# Fitting a nanobody to a PemK/MazF family toxin

The surface covered by this nanobody combined β-strands, bearing both nonpolar and charged side chains, with loops rich in asparagine and serine. It belonged to a PemK/MazF family toxin from a type II toxin-antitoxin system of Lactobacillaceae.

Target sequence: MTQNTPKQGDIVFVDAEPHLDKEYGGHNFNNGNIRRPLIVLSNDDYNEATGMVIGMFVTSSDNFMNEMLKPFADFESGVKGNIVLWQLPTYDAAACHLEVVGHAKSSLVKELKQAATDLFN

Starting nanobody: EVQLVESGGGLVQPGGSLRLSCAASGFTFRIFGMSWVRQAPGKGLEWIGRIFSSSYTDYNPSLKSLVTISRDNSKNTLYLQMNSLRAEDTATYYCARAGYDDDDMDYWGQGTTVTVSS

The two are predicted to dock like this:
């Protein structure tokens, strides 16, 4: 079976909580961590070459008062929440057990890339 | 659209057992965590437990010995097995889809009522 490399715009789930990787624990990475959805923004070449992804989380929190949160719903995957526009987390796709569940519209991805660029201006 | 439909409630004698089901549709069931919550008449919500996408489970300590949560990803179904039922277990039982933050639940079923009575 060939594992697909994540693509820009993919809606993915990752193990986003800090792992208890302390030696005394020896715990399985899936032993109760809440997985978080992330919209991949890094381009396909980067993702393939590095095995990494950079993107923006979707939070299920009801805190909608922040301009840096963008409402989001993807009916195909069932992911709903707010995109966190003020963070650009980076993950090793294999280590975080990344799983693709959908793909965001090109227009949304363009908007999110602009929001990401704005963080550096 | 996300839908969660509980079933299996009804009248059961004290000491009895019951298995509740929650049929899920409108989302990729296997990747989401799921929870069971109950509400006794006139009382607040009581969290029973949750099952992660890995099938790892976490329970309310006060109910841990009485309940077992399981899932069948091939049938998009969540289960709650309850044993040694008592009158205080009379409640409406809800399944809910776990959110991405701790203690968050973003979609709820309509509930199924369990009555434990002689």

Structures and binding effects alike were evaluated by computer, not measured. Each design was made from the best one so far, called the current lead, and all changes lay in the binder's recognition loops, CDR1, CDR2 and CDR3. Numbering runs sequentially along each chain and follows no antibody scheme. The starting nanobody could not be placed on the target with confidence.

## Design 1: Arg50Leu

Arg50Leu, in CDR2, reduced predicted binding. A long, positively charged side chain became a shorter, nonpolar one, but neither version had a reliable placement from which to explain the loss.

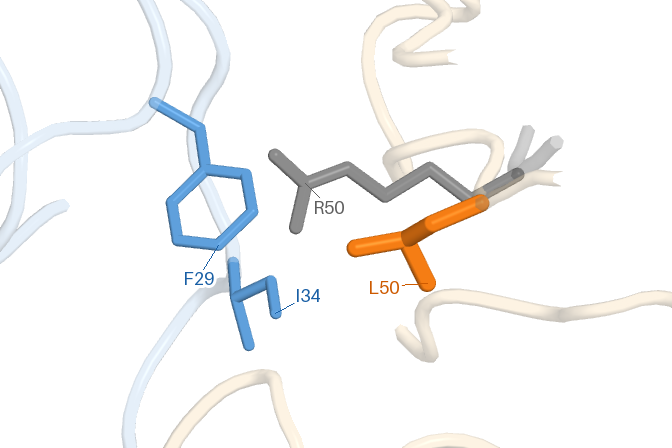
Arg50Leu, with the old side chain in gray, the new one in orange, and target Phe29 and Ile34 in blue. In every panel, a dashed line is a polar contact in that particular model; some don't hold up in repeat predictions, and the text doesn't count them.

## Design 2: Thr28Tyr and Tyr100Asp

Thr28Tyr with Tyr100Asp came out behind in the prediction. CDR1 gained an aromatic ring, while CDR3 traded one for a negative charge. The complex remained uncertain, and the two effects could not be separated.

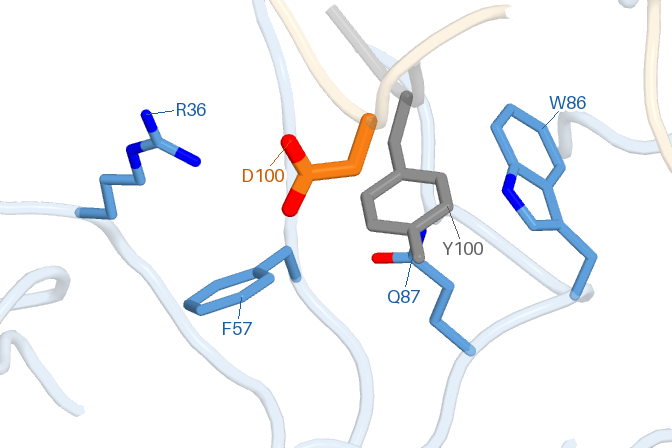
Tyr100Asp with target Arg36, Phe57, Trp86 and Gln87, the old binder laid onto the new pose.

## Design 3: Tyr100Leu

The calculation disfavored Tyr100Leu. Leucine kept nonpolar bulk in CDR3 but lacked tyrosine's ring and hydroxyl. No dependable contacts showed whether either feature mattered.

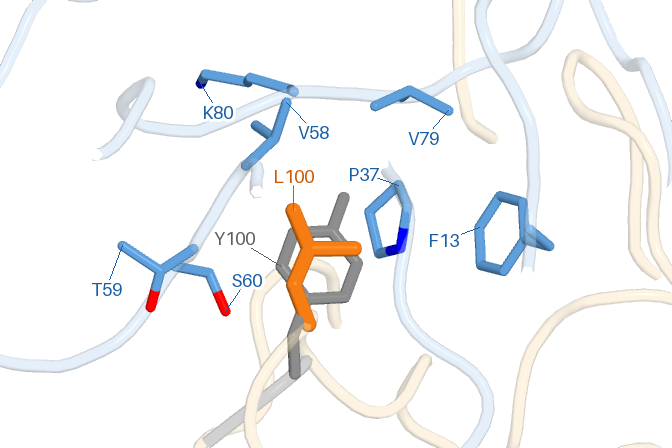
Tyr100Leu with target Phe13, Pro37, Val58, Thr59, Ser60, Val79 and Lys80.

## Design 4: Thr28Ser and Asp101Gly

With Thr28Ser and Asp101Gly together, predicted binding was reduced. The changes removed a methyl group from CDR1 and an acidic side chain from CDR3, and the binder's position stayed unresolved.

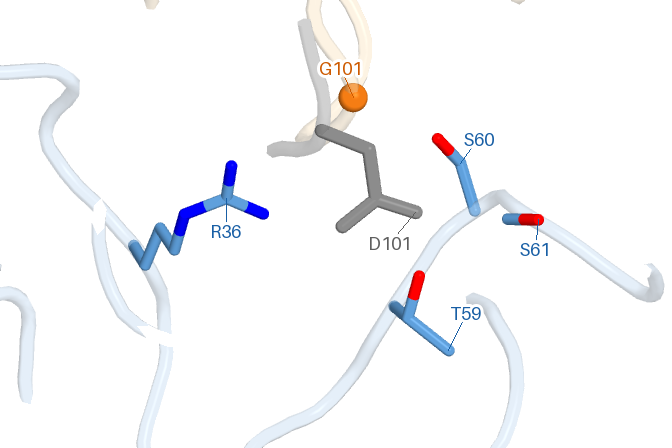
Asp101Gly with target Arg36, Thr59, Ser60 and Ser61.

## Design 5: Asp101Gly

Asp101Gly alone also came out behind in the prediction, so it was unfavorable even without Thr28Ser. Lost charge or a more flexible loop might have been responsible, although the structures were too uncertain to tell.

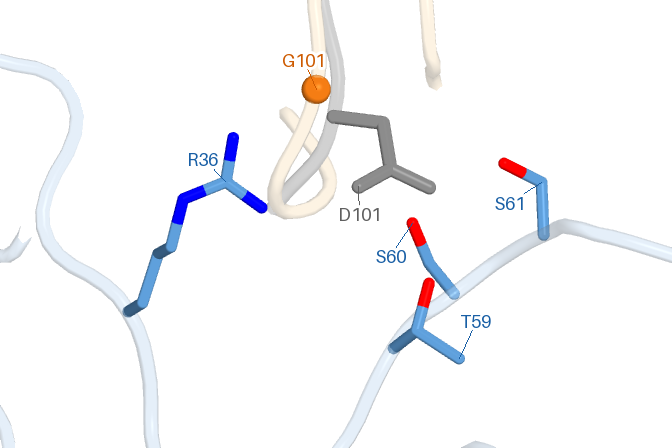
The single change Asp101Gly, with target Arg36, Thr59, Ser60 and Ser61.

## Design 6: Asp102Ser

Asp102Ser left predicted binding essentially unchanged. This CDR3 charge appeared dispensable, at least in a binder that still lacked a convincing placement. The change was not kept.

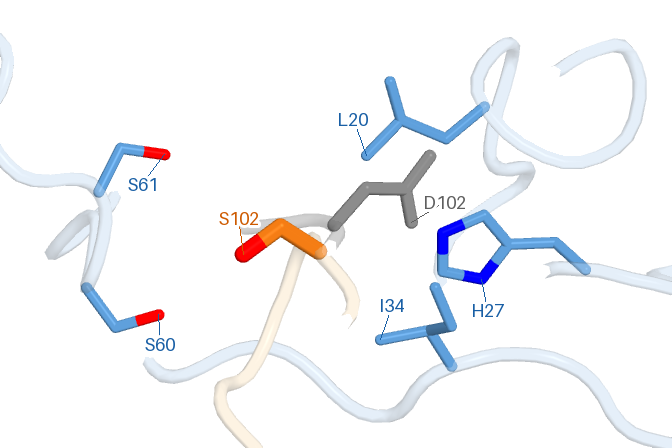
Asp102Ser with target Leu20, His27, Ile34, Ser60 and Ser61.

## Design 7: Asp101Thr and Asp104Pro

The pair Asp101Thr and Asp104Pro was disfavored by the calculation. CDR3 lost two negative charges and gained a proline, which restricts the backbone, but no trustworthy interface explained the result. The starting nanobody remained the current lead.

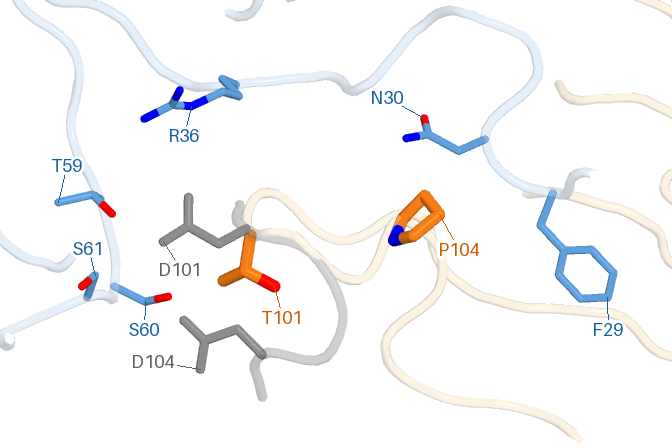
Asp101Thr and Asp104Pro with target Phe29, Asn30, Arg36, Thr59, Ser60 and Ser61.

## Design 8: Phe32Tyr and Ser55Gly

Phe32Tyr in CDR1 and Ser55Gly in CDR2 improved predicted binding, and the nanobody now took up a credible position. Its Tyr32 rested against target Phe13, pairing two aromatic side chains, while Gly55 made no consistent contact.

Tyrosine retains the ring of phenylalanine and adds a polar tip suited to a partly exposed site. Glycine can help a loop turn without touching the target, so either change could have contributed. Both were carried forward in the current lead.

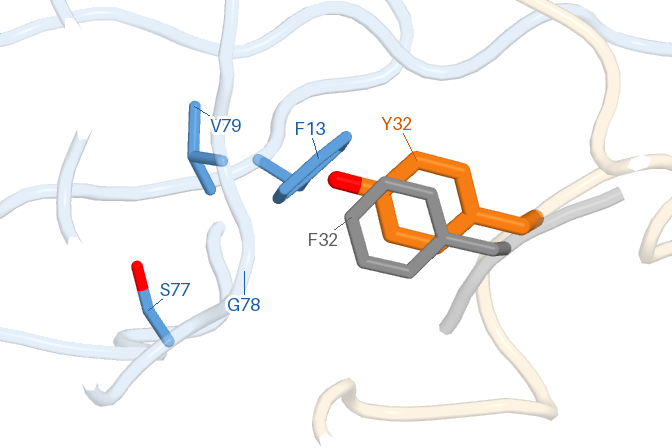
Phe32Tyr with target Phe13, Ser77, Gly78 and Val79.

## Design 9: Asp101Leu

Predicted binding was greatly reduced by Asp101Leu. In the current lead, Asp101 formed a salt bridge with target Arg36 and hydrogen bonds with target Thr59 and Ser60, some involving backbone atoms. Leucine has a similar branched shape, but its side chain offers neither charge nor hydrogen bonds. The binder lost its defined placement, suggesting that this polar site depended on the carboxylate.

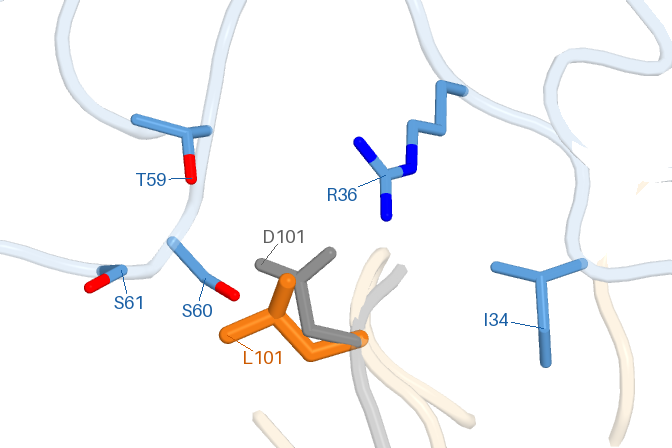
Asp101Leu with target Ile34, Arg36, Thr59, Ser60 and Ser61.

## Design 10: Tyr100Gly and Asp101Tyr

Combining Tyr100Gly with Asp101Tyr put the design far behind in the prediction. Tyr100 had nestled among target Phe13, Pro37, Val58, Thr59 and Ser60 and hydrogen-bonded to the backbone of target Lys80. Its own backbone had bonded to target Arg36 and Ser60.

In effect, the ring moved one position along and replaced the aspartate, leaving no reliable complex. Both the packing and the salt bridge were probably missed, though their shares could not be separated.

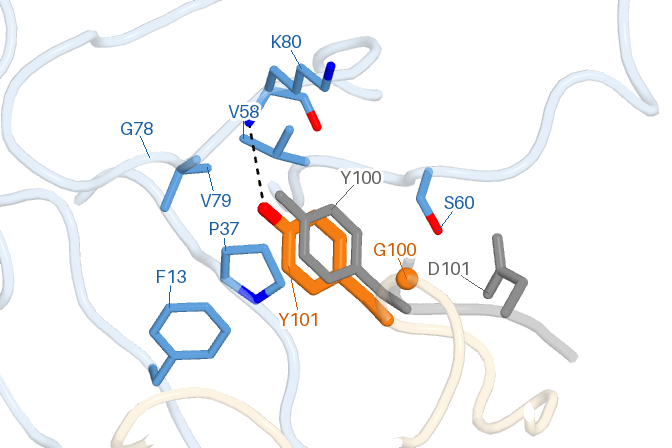
Tyr100Gly and Asp101Tyr with target Phe13, Pro37, Val58, Ser60, Gly78, Val79 and Lys80.

## Design 11: Ser54Asp and Asp104Thr

Ser54Asp and Asp104Thr were together favored by the calculation. In CDR2, Ser54 had only grazed target Asn31, Gly32 and Asn33, whereas the larger Asp54 settled against Gly32. In CDR3, Thr104 preserved the aspartate's packing and hydrogen bond with target Ser60, so that contact did not need a charge.

The closer CDR2 fit was a plausible source of the gain, but neither change was tested alone. This design became the current lead.

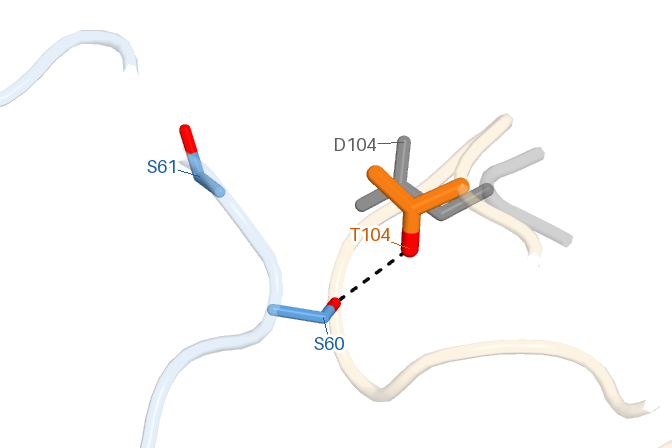
Asp104Thr with target Ser60 and Ser61.

## Design 12: Tyr56Trp and Arg97Thr

Tyr56Trp with Arg97Thr sharply reduced predicted binding. Tyr56 in CDR2 had lain along target Asn30, Asn31 and Gly32, and Arg97 in CDR3 had hydrogen-bonded to the backbone of target Gly78. The new design could not be positioned reliably. Tryptophan may have been too bulky for the loop, threonine too short to reach the backbone, or both.

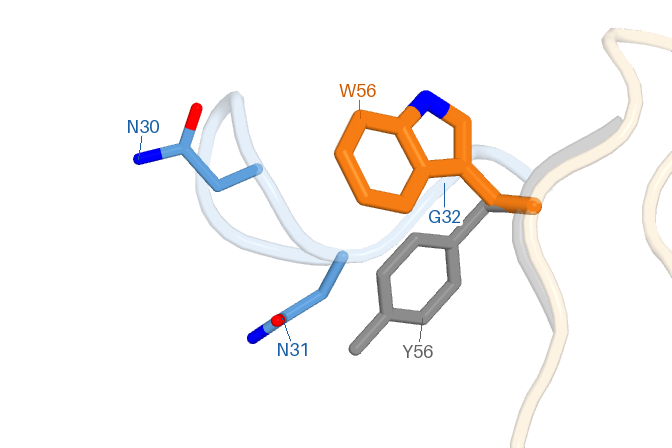
Tyr56Trp laid onto the earlier design's pose, with target Asn30, Asn31 and Gly32.

## Design 13: Tyr100Leu

Tyr100Leu, tried again in the current lead, came out far behind in the prediction, with no convincing placement. This time the result could be read against a modelled interface. Leucine could not supply the hydroxyl that bonded to the backbone of target Lys80, and its branched shape probably fitted less well than a flat ring against target Phe13, Pro37 and Val58. Nonpolar bulk alone appeared insufficient.

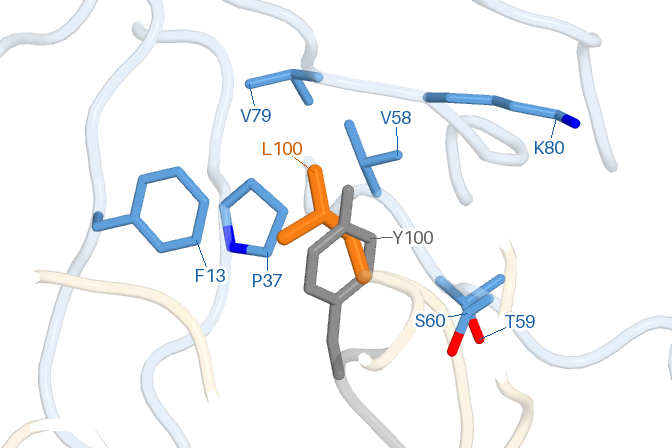
Tyr100Leu laid onto the earlier design's pose, with target Phe13, Pro37, Val58, Thr59, Ser60, Val79 and Lys80.

## Design 14: Ile31Leu

Ile31Leu, in CDR1, came out ahead in the prediction and gave the next current lead. Isoleucine had touched target Phe13, Arg35 and Glu99, whereas leucine kept only the contact with Phe13. The contacts alone did not explain the gain. Moving the branch point outward may have suited the aromatic ring better, or kept nonpolar atoms away from the charged residues.

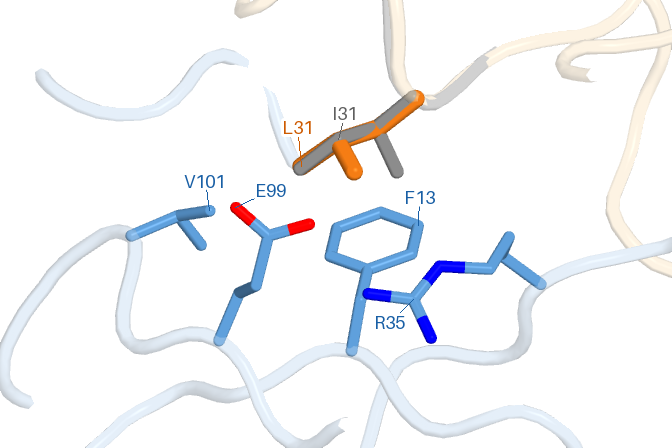
Ile31Leu with target Phe13, Arg35, Glu99 and Val101.

## Design 15: Asp54Thr and Thr104Val

After Asp54Thr and Thr104Val, predicted binding was reduced. In the current lead, Asp54 lay against target Gly32 and Asn33 and hydrogen-bonded to the Asn33 backbone, but Thr54 held no lasting contact. Nearby, binder Phe52 lost its packing against target Asn33 and Ile34, and binder Ser53 lost its bond to the Asn33 backbone.

Val104 touched target Ser60 but, with a methyl in place of threonine's hydroxyl, no longer hydrogen-bonded to it. Either set of losses could have accounted for the result.

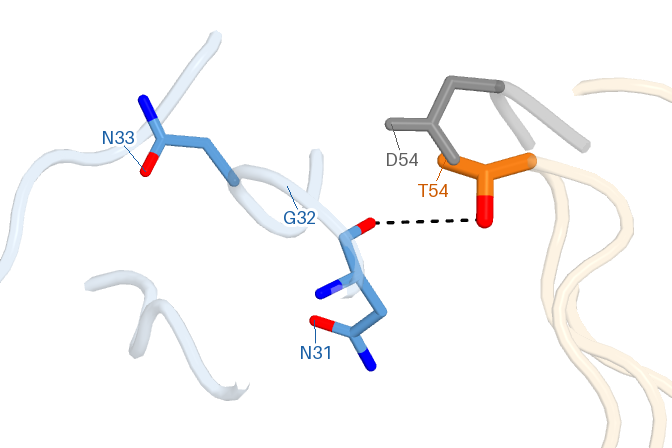
Asp54Thr with target Asn31, Gly32 and Asn33.

## Design 16: Tyr100Arg

The calculation strongly disfavored Tyr100Arg, and the binder's position again became uncertain. Arginine can donate hydrogen bonds, but it put a flexible, charged chain where a ring had met target Phe13, Pro37 and Val58. That nonpolar patch, close to the positive target Arg36, probably suited it poorly.

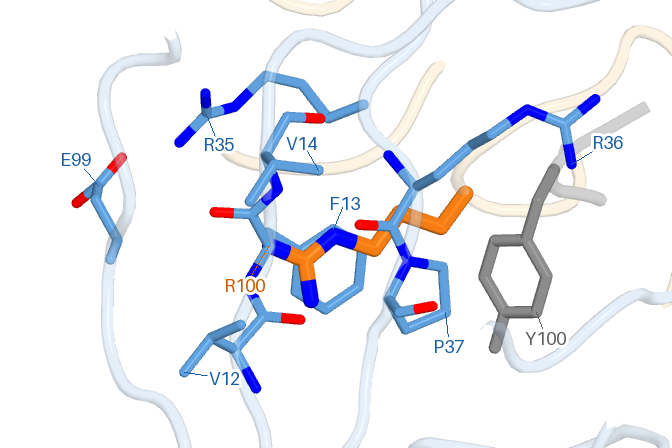
Tyr100Arg laid onto the earlier design's pose, with target Val12, Phe13, Val14, Arg35, Arg36, Pro37 and Glu99.

## Design 17: Tyr32Ala and Arg97Gln

Tyr32Ala and Arg97Gln together greatly reduced predicted binding. The shorter side chains gave up, respectively, the packing against target Phe13 and the hydrogen bond to the backbone of target Gly78.

The binder also shifted. Its Ser53 and Asp54 lost their bonds to the backbone of target Asn33, and Asp54 no longer rested on that residue. New hydrogen bonds, from Asp54 to the target Gly32 backbone and from binder Asp106 to target Ser60, evidently did not compensate.

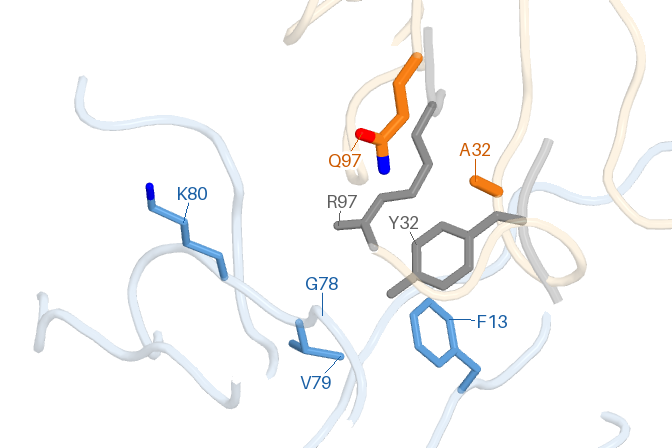
Tyr32Ala and Arg97Gln with target Phe13, Gly78, Val79 and Lys80.

## Design 18: Gly26Tyr and Gly99Thr

With Gly26Tyr and Gly99Thr, the design fell far behind in the prediction. Tyr26 in CDR1, like the glycine before it, only brushed the target around Ser77 and Gly78. Thr99 in CDR3 pressed against target Ser60, which Gly99 had scarcely reached.

Meanwhile, binder Tyr100 lost its packing against Ser60, the Asp101 backbone lost its bond to the same serine, and binder Phe52 parted from target Asn33. Threonine may have crowded its neighbors out of better contacts, although an effect of Tyr26 could not be excluded.

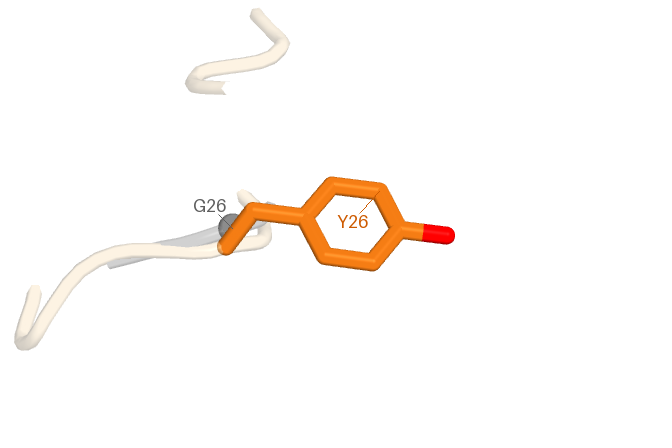
Gly26Tyr, with no target residue close enough to be drawn.

## The final design and the target's preferences

Design 14 was the best overall, carrying Ile31Leu, Phe32Tyr, Ser54Asp, Ser55Gly and Asp104Thr. It came out far ahead of the starting nanobody in the prediction, with a moderately confident interface.

Final nanobody: EVQLVESGGGLVQPGGSLRLSCAASGFTFRLYGMSWVRQAPGKGLEWIGRIFSDGYTDYNPSLKSLVTISRDNSKNTLYLQMNSLRAEDTATYYCARAGYDDDTMDYWGQGTTVTVSS

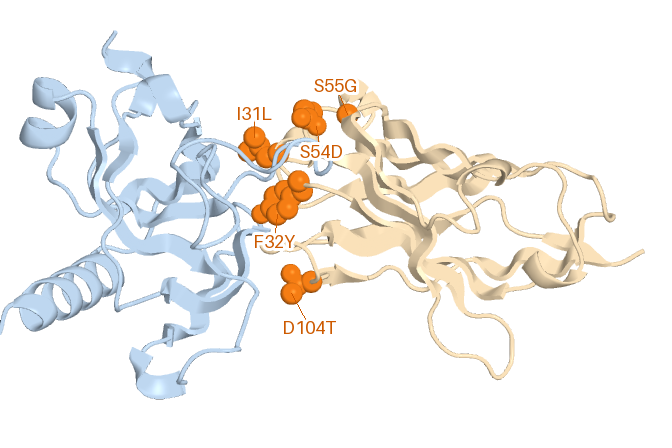
The final complex, with the target in pale blue, the binder in pale orange, and side chains that differ from the start as orange spheres.

The predictions most clearly favored two neighboring CDR3 residues. Tyr100 supplied a ring for target Phe13, Pro37 and Val58 and a hydroxyl for the target Lys80 backbone. Asp101 supplied a negative charge for target Arg36 and hydrogen bonds to target Thr59, Ser60 and Ser61. In CDR1, leucine was favored over isoleucine at position 31, beside target Phe13.

Evidence from paired changes was less direct. It favored aromatic Tyr32 against target Phe13, Asp54 and Tyr56 along the target loop from Asn30 to Asn33 with a flexible Gly55 between them, a long Arg97 reaching target Gly78, and a hydrogen-bonding residue at 104 for target Ser60. Other modelled contacts, including binder Phe52 on that loop and a salt bridge from binder Arg30 to target Glu99, were never tested directly.

The calculation disfavored every replacement tried at 100 or 101, as well as designs that shortened Arg97, added bulk at Gly26 and Gly99, or removed the hydrogen bonds at 54 and 104. What it favored was an intact aromatic and acidic pair in CDR3, with modest changes around it.